# Two Helices Against a Tryptophan-Edged Groove: Design Review for a YolD-like Protein

The most distinctive residue of this site is a tryptophan in a loop at its edge, a broad aromatic surface beside a largely greasy groove. The target is a YolD-like family protein from Mycoplasmatota, and the binder is an 84-residue minibinder that lays two helices across the site.

Target sequence: MYNDRGIIKWAPFDALVGFNDLIKEMLNNKNKIEKPILNEDRLEKMDRIIKYAINKNLELEITYYETGFIKIIYGYIKKIDIYNRNVLLQSNFLIKIDDVINLNI

Starting binder sequence: SEREALAEMLRREAEMIAAQIQPLISLARQTMADFAAMKAKAGPGDVARLDKMENRMLAAILTMGLYLVSRLEKTMEEERIARQ

Structure prediction before any mutation:
């Protein structure tokens, strides 16, 4: 039998779930933190996720940095202002692209 | 096949990256617990100093973790594509 995830949990999935749980734990602790630094691969992936979510009309889980805190909001993208580097949600909530640290569908 | 061999190599790489992420998760949790304990016993001026130290450490851990997660996600996607 070839890689049976039901019997042998595949560590990469566990690590991704565990890291997402950590982010939520940090949010629940209400700790102020210094803004994390994102690499180019992450920025490129988030750009691809945004384009895909718009094209398929999918709701995003958006993790973003605001005034020393990590926060999470759920929403559909209404439009993106590439020039001003903003994401407008259909709820009319505005997020600066530079403040986004993680996106999930 | 070559595609199957590539996919297996990418799965092994993903497992290696995941092994580096788990200690960072543990470190962050331990850091938060340790600072909570220290702050519970500290005076107000010391609490502010401990908060600043904790904030810096958590930011560094999160930065490293986001980097590794990005690499892991990329490797997992490449593995998925190789199996198509």
């Amino acid at each position: 039998m070839y890689n049976d995830r039901g019997i042998i949990k595949w560590a990469p999935f566990d690590a991704l779930v565990g890291f997402n749980d950590l982010i939520k734990e940090m949010l629940n602790n209400k700790n102020k933190i210094e803004k994390p630094i994102l690499n180019e691969d992450r920025l490129e992936k988030m750009d691809r996720i945004i384009k895909y979510a718009i094209n398929k009309n999918l709701e995003l889980e958006i993790t973003y940095y605001e005034t020393g805190f990590i926060k999470i909001i759920y929403g559909y993208i209404k439009k993106i202002d590439i020039y001003n580097r903003n994401v407008l949600l259909q709820s009319n909530f505005l997020i600066k692209i530079d403040d986004v640290i993680n996106l999930n569908i | 096949s070559e595609r199957e061999a590539l996919a297996e190599m990418l799965r092994r790489e993903a497992e290696m990256i995941a092994a580096q992420i788990q200690p960072l998760i543990s470190l962050a949790r331990q850091t938060m617990a340790d600072f909570a304990a220290m702050k519970a016993k500290a005076g107000p001026g010391d609490v502010a100093r401990l908060d600043k130290m904790e904030n810096r450490m958590l930011a560094a851990i999160l930065t490293m973790g986001l980097y590794l997660v990005s690499r892991l996600e990329k490797t997992m996607e490449e593995e998925r594509i190789a199996r198509q």

The tryptophan is the target's Trp10. Beyond it, Pro12, Leu16, Phe19 and Leu22 form the greasy floor, and Met26, Ile33 and Pro36 extend it. Charges sit around the rim: Glu25 and Glu34 are acidic, Arg42 and Lys45 basic. Binder helix 1 runs past Trp10 towards Met26, while helix 2 covers the floor and reaches both sets of charges.

Structures and effects on binding alike are computed, the latter from how a structure prediction model scores the interface; nothing here is measured. Mutations are always in the binder, and each design is compared with the template, the best design so far.

## N55D

Asn55, on helix 2, lies against the target's Lys32 and Ile33, and its side chain hydrogen-bonds to the backbone of Lys32. The mutation swaps a neutral amide for an acid of nearly the same size.

From what the model says, N55D likely has no effect on binding, and the template stays. Asp55 keeps both packing contacts and hydrogen-bonds to the backbone of the target's Glu34 instead. It also places a negative charge near that glutamate's own, which may offset anything the new bond offers.

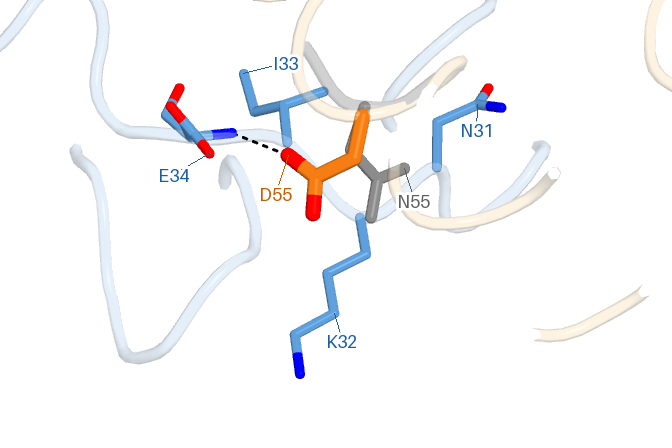
Close-up of N55D near target residues Asn31, Lys32, Ile33 and Glu34, with the old side chain in gray, the new one in orange and the target in blue. These views use one predicted model apiece and draw its polar contacts as dashes; the text goes by what most predictions agree on, which may be fewer bonds.

## A18L + M32Y + K74Y

Three positions change together. On helix 1, Ala18 rests on the target's Pro12 and Met32 on its Met26. On helix 2, Lys74 forms a salt bridge with the target's Asp41.

Variant A18L + M32Y + K74Y is annotated by the model as strongly affinity-lowering, so the template stays. None of the new side chains is placed reliably enough to describe its contacts. Added bulk on helix 1 and the loss of a positive charge opposite Asp41 are both plausible causes, but this design cannot separate them.

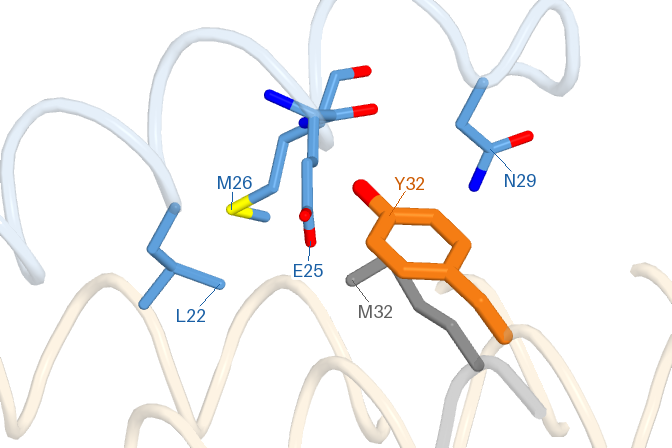
Close-up of M32Y, with target residues Leu22, Glu25, Met26 and Asn29.

## L62R + G65P + S70D

All three sit on helix 2. Leu62 packs against the target's Phe19 and Pro36, Gly65 only just reaches Phe19, and Ser70 hydrogen-bonds to Arg42.

If we introduce L62R + G65P + S70D, what we will see, by prediction, is much looser binding; the template is kept. Again the new side chains have no dependable placement. The likely trouble is a charged arginine facing greasy residues, a proline that tends to break a helix, or both. The share of each mutation stays open.

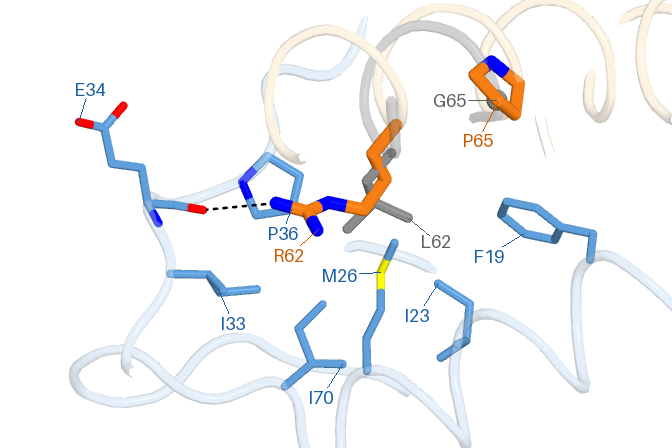
Close-up of L62R and G65P, with target residues including Phe19, Met26, Ile33 and Pro36.

## Y67M

Tyr67, on helix 2, makes only a marginal contact with the target's Asn39. The mutation replaces an aromatic ring with a flexible, greasy chain.

From what the model says, Y67M likely has no effect on binding, and the template is unchanged. Met67 grazes Asn39 much as the tyrosine does. With so little contact on either side of the swap, there is probably little to win or lose.

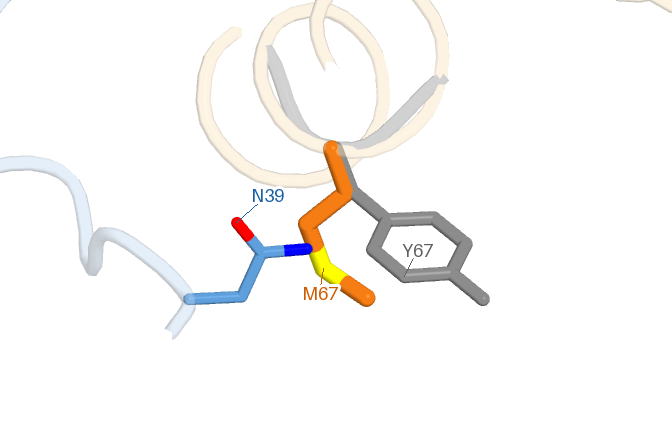
Close-up of Y67M beside target residue Asn39.

## E54S

Glu54, near the start of helix 2, hydrogen-bonds to the target's Asn31. Serine is much shorter and carries no charge.

Variant E54S is annotated by the model as strongly affinity-enhancing, and it becomes the new template. Ser54 itself has no lasting contact with the target. Nearby, the binder's Leu58 now packs on Asn31 and Leu62 on Ile23. The smaller side chain may leave room for that greasy packing, though these modest gains hardly account for so large a predicted effect.

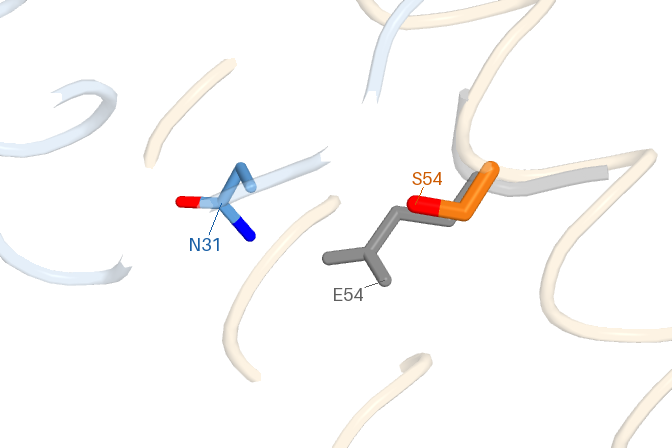
Close-up of E54S beside target residue Asn31.

## L72R

Leu72, on helix 2, sits on the target's Pro12 and Leu16, in the greasy part of the site. Arginine is longer and positively charged.

If we introduce L72R, what we will see, according to the model, is much looser binding, so the template stays. Arg72 has only slight contact with Asp14 and Leu16. Across on helix 1, Arg11 and Ala14 lose Trp10, and Ala14 also loses Pro12, while Gln22 picks up Phe13. The likely reason is that a charged side chain is poorly suited to this greasy patch.

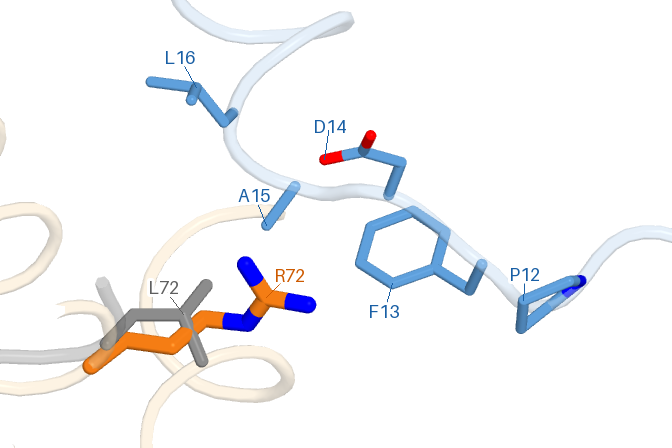
Close-up of L72R, with target residues Pro12, Phe13, Asp14, Ala15 and Leu16.

## M16S

Met16, on helix 1, has no lasting contact with the target. Serine is smaller and polar.

From what the model says, M16S likely has no effect on binding, and the template holds. Ser16 does not touch the target either, which fits a position outside the interface.

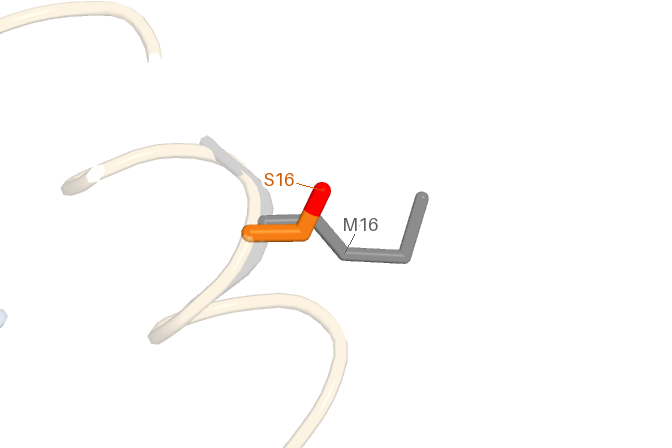
Close-up of M16S, where no target residue lies close enough to be drawn.

## S70D

This mutation returns, now alone. Ser70 hydrogen-bonds to the target's Arg42, and Lys45 is close by.

Variant S70D is annotated by the model as affinity-enhancing, and it becomes the template. Asp70 forms salt bridges with both Arg42 and Lys45, at the cost of a few packing contacts made by Ala18, Leu62 and Leu66. An acid facing two basic residues is the probable reason. The result also suggests that S70D was not what spoiled the earlier triple design, which turns suspicion towards L62R and G65P.

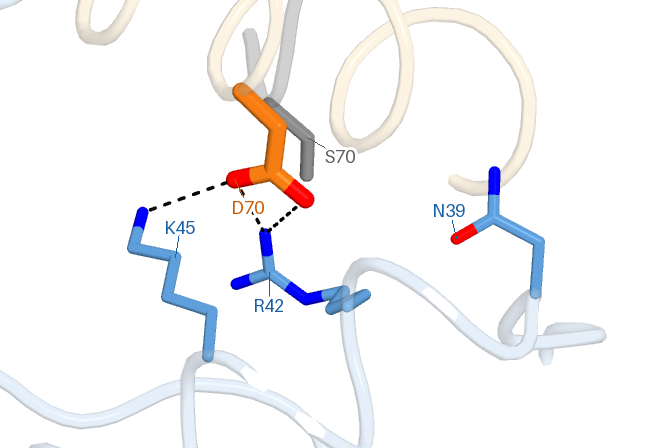
Close-up of S70D, with target residues Asn39, Arg42 and Lys45.

## I61V

Ile61 is on helix 2 but has no steady contact with the target. Valine is one carbon smaller and just as greasy.

If we introduce I61V, what we will see, by prediction, is steady binding, and the template remains. Val61 also stays clear of the target. Ala18 regains Ala11 and Leu62 regains Ile23, but these small contacts do not shift the computed result.

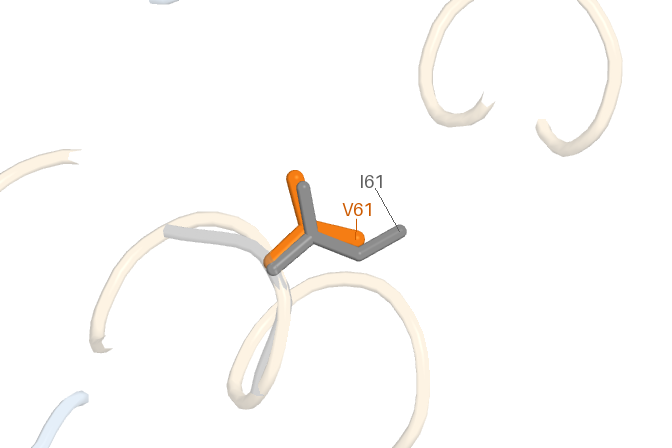
Close-up of I61V, where no target residue lies close enough to be drawn.

## R56I + L58V + L66A

Three helix 2 residues change. Arg56 packs on the target's Glu34 and forms a salt bridge with it. Leu58 covers Met26, Asn31 and Ile33, and Leu66 lies on Phe19 and Arg42.

From what the model says, R56I + L58V + L66A likely diminishes binding by a wide margin, so the template stays. Ile56 hardly meets Glu34, Val58 keeps only Met26, and Ala66 keeps only Arg42. The backbone hydrogen bond between Asn55 and Glu34 goes too. Smaller side chains probably cover the greasy floor less well, but the three effects are not separated here.

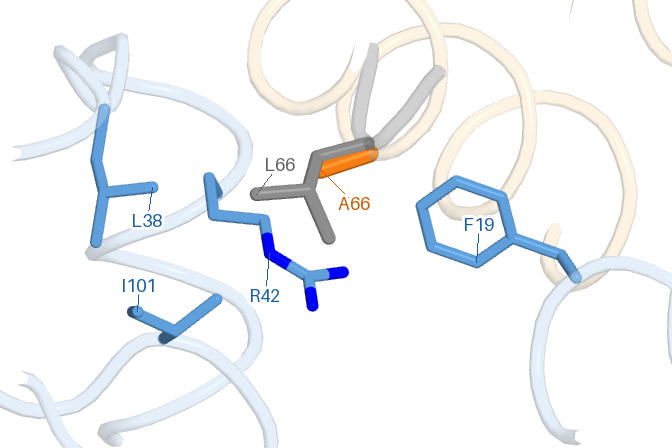
Close-up of L66A, with target residues Phe19, Leu38, Arg42 and Ile101.

## A28G + T63L + Y67A

Ala28, on helix 1, packs on the target's Leu22. On helix 2, Thr63 touches Ile37 and hydrogen-bonds to its backbone, while Tyr67 skims Asn39.

Variant A28G + T63L + Y67A is annotated by the model as affinity-enhancing, and it becomes the template. Gly28 nearly loses Leu22, Ala67 touches nothing steadily, and Leu63 gives up the hydrogen bond but packs on Pro36. On helix 1, Arg29 and Met32 now pack on Glu25. A greasy leucine against a proline is a sensible match, yet credit for the gain cannot be assigned to any one mutation.

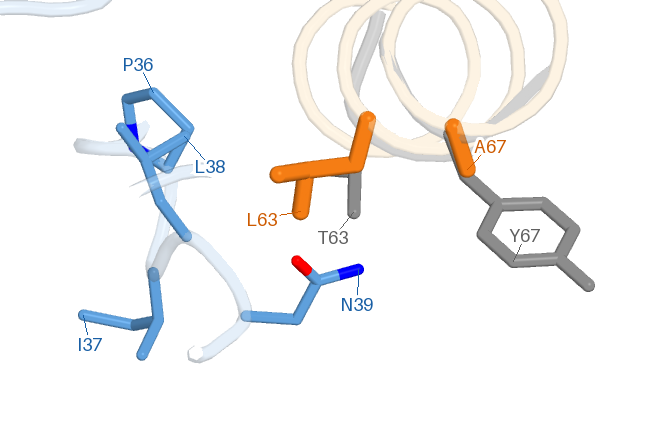
Close-up of T63L and Y67A, with target residues Pro36, Ile37, Leu38 and Asn39.

## R11Q

Arg11, near the start of helix 1, packs on the target's Trp10. Glutamine is shorter and neutral.

If we introduce R11Q, what we will see, in the model's view, is steady binding; the template is kept. Gln11 has no lasting contact, and Ala14 and Glu15 also lose Trp10. The prediction therefore seems to depend little on helix 1's hold on the tryptophan.

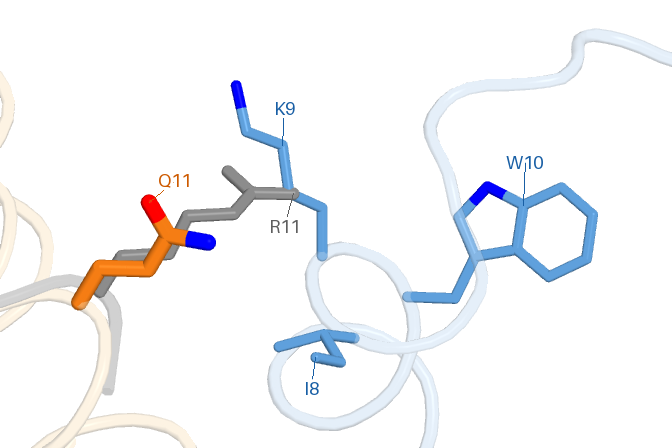
Close-up of R11Q, with target residues Ile8, Lys9 and Trp10.

## R56I

Here one member of the earlier triple is tested alone. Arg56 forms a salt bridge with the target's Glu34, which isoleucine cannot do.

From what the model says, R56I likely has no effect on binding, and the template stays. Ile56 packs on Glu34, which may make up for the lost charge pairing. That points to L58V, L66A or their combination as the likelier source of the triple design's predicted loss.

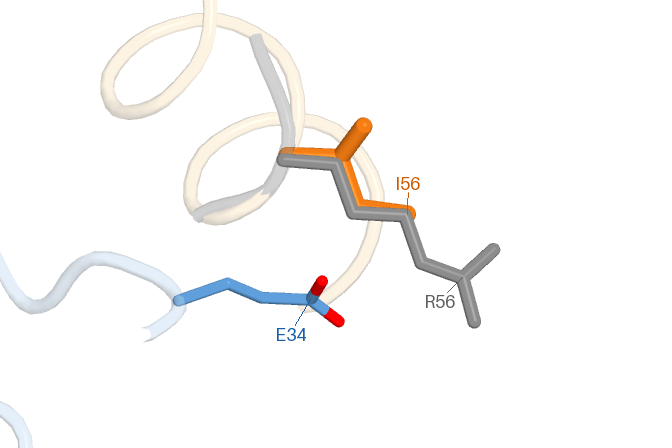
Close-up of R56I beside target residue Glu34.

## V69Q

Val69, on helix 2, packs on the target's Leu16 and Phe19. Glutamine is longer and polar.

Variant V69Q is annotated by the model as affinity-preserving, so the template does not change. Gln69 keeps both contacts and adds a hydrogen bond to Asn102, which Leu66 now meets as well. Meanwhile Leu62 loses Phe19, and Asp70 loses its packing on Arg42. Gains and losses appear to cancel.

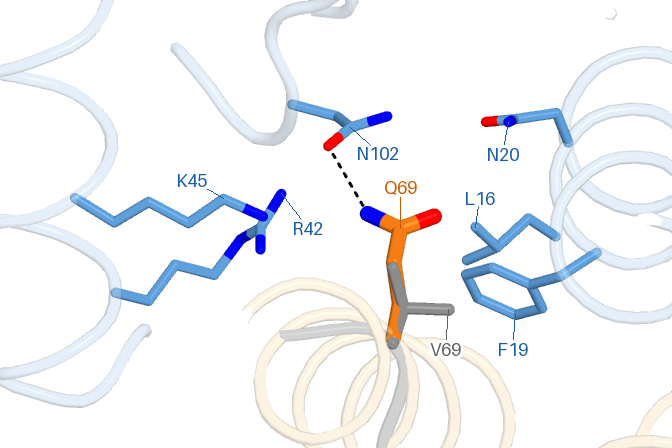
Close-up of V69Q, with target residues including Leu16, Phe19, Arg42 and Asn102.

## L63I

Leu63 packs on the target's Pro36. Isoleucine has the same size and greasiness in a different shape.

If we introduce L63I, what we will see, by prediction, is steady binding, with the template retained. Ile63 still packs on Pro36. Elsewhere Ile21 gains Phe19 and Arg29 loses its packing on Glu25. So close a chemical match probably explains the level outcome.

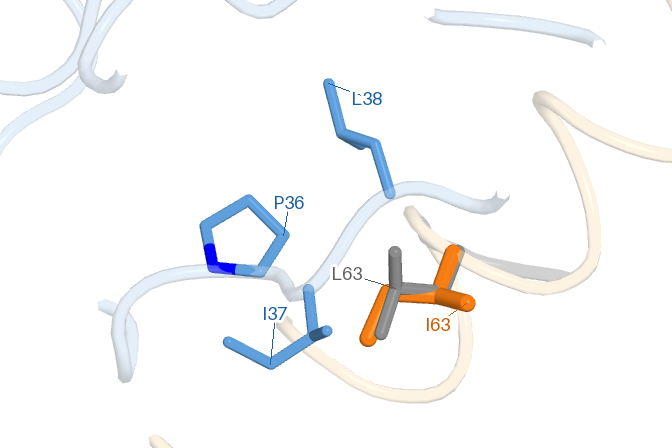
Close-up of L63I, with target residues Pro36, Ile37 and Leu38.

## A18F + I21F + N55D

On helix 1, Ala18 packs on the target's Ala11 and Pro12, and Ile21 on its Ala15. On helix 2, Asn55 packs on Lys32 and Ile33 and shares a backbone hydrogen bond with Glu34.

From what the model says, A18F + I21F + N55D likely diminishes binding by a wide margin, and the template stays. Phe18 shifts to Ala15, Phe21 meets Ala15 and Phe19, and Asp55 keeps its contacts and adds packing on Glu34. Glu15, Met32 and Asp70 each lose a contact. Since N55D alone looked neutral on an earlier template, the bulky rings are the likelier problem.

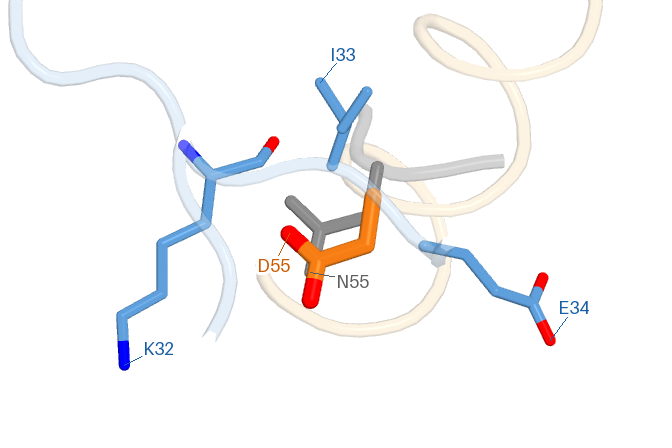
Close-up of N55D, with target residues Lys32, Ile33 and Glu34.

## The best design

The best design carries E54S + S70D + A28G + T63L + Y67A, and its predicted binding is far stronger than that of the starting binder.

Final binder sequence: SEREALAEMLRREAEMIAAQIQPLISLGRQTMADFAAMKAKAGPGDVARLDKMSNRMLAAILLMGLALVDRLEKTMEEERIARQ

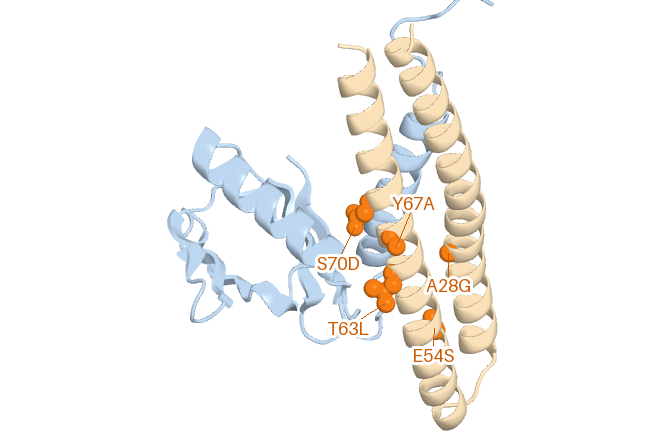
The whole final complex, with the target in pale blue, the binder in pale orange and the side chains that differ from the start as orange spheres.

## What this target wants from a binder

The predictions favor a greasy helix 2 over the target's floor. Position 72 gives the clearest case: leucine suits Pro12 and Leu16, and arginine alone is predicted to cost a great deal. Positions 58, 62 and 66 probably also need full-sized greasy side chains, although their unfavorable changes came only in groups. Position 63 accepts leucine or isoleucine against Pro36.

Position 70 favors an acid, which can pair with Arg42 and Lys45. Position 54 favors a small, neutral serine over glutamate, even though the glutamate makes the more obvious contact.

On helix 1, position 18 is best left small: leucine and phenylalanine both appear in designs with large predicted losses, though never alone. A proline within helix 2 is also best avoided, with the same caution.

Other positions look forgiving. Asparagine or aspartate serves at 55, arginine or isoleucine at 56, and valine or glutamine at 69. Positions 11, 16 and 61 also tolerate the single changes tried, which leaves them open for other needs, such as solubility.

The wider lesson is that counting contacts is not enough. A lost hydrogen bond can accompany a predicted gain, and lost contacts with Trp10 can leave the prediction level. The model's preferences are best read as matching greasy to greasy, acid to base, and size to the space available.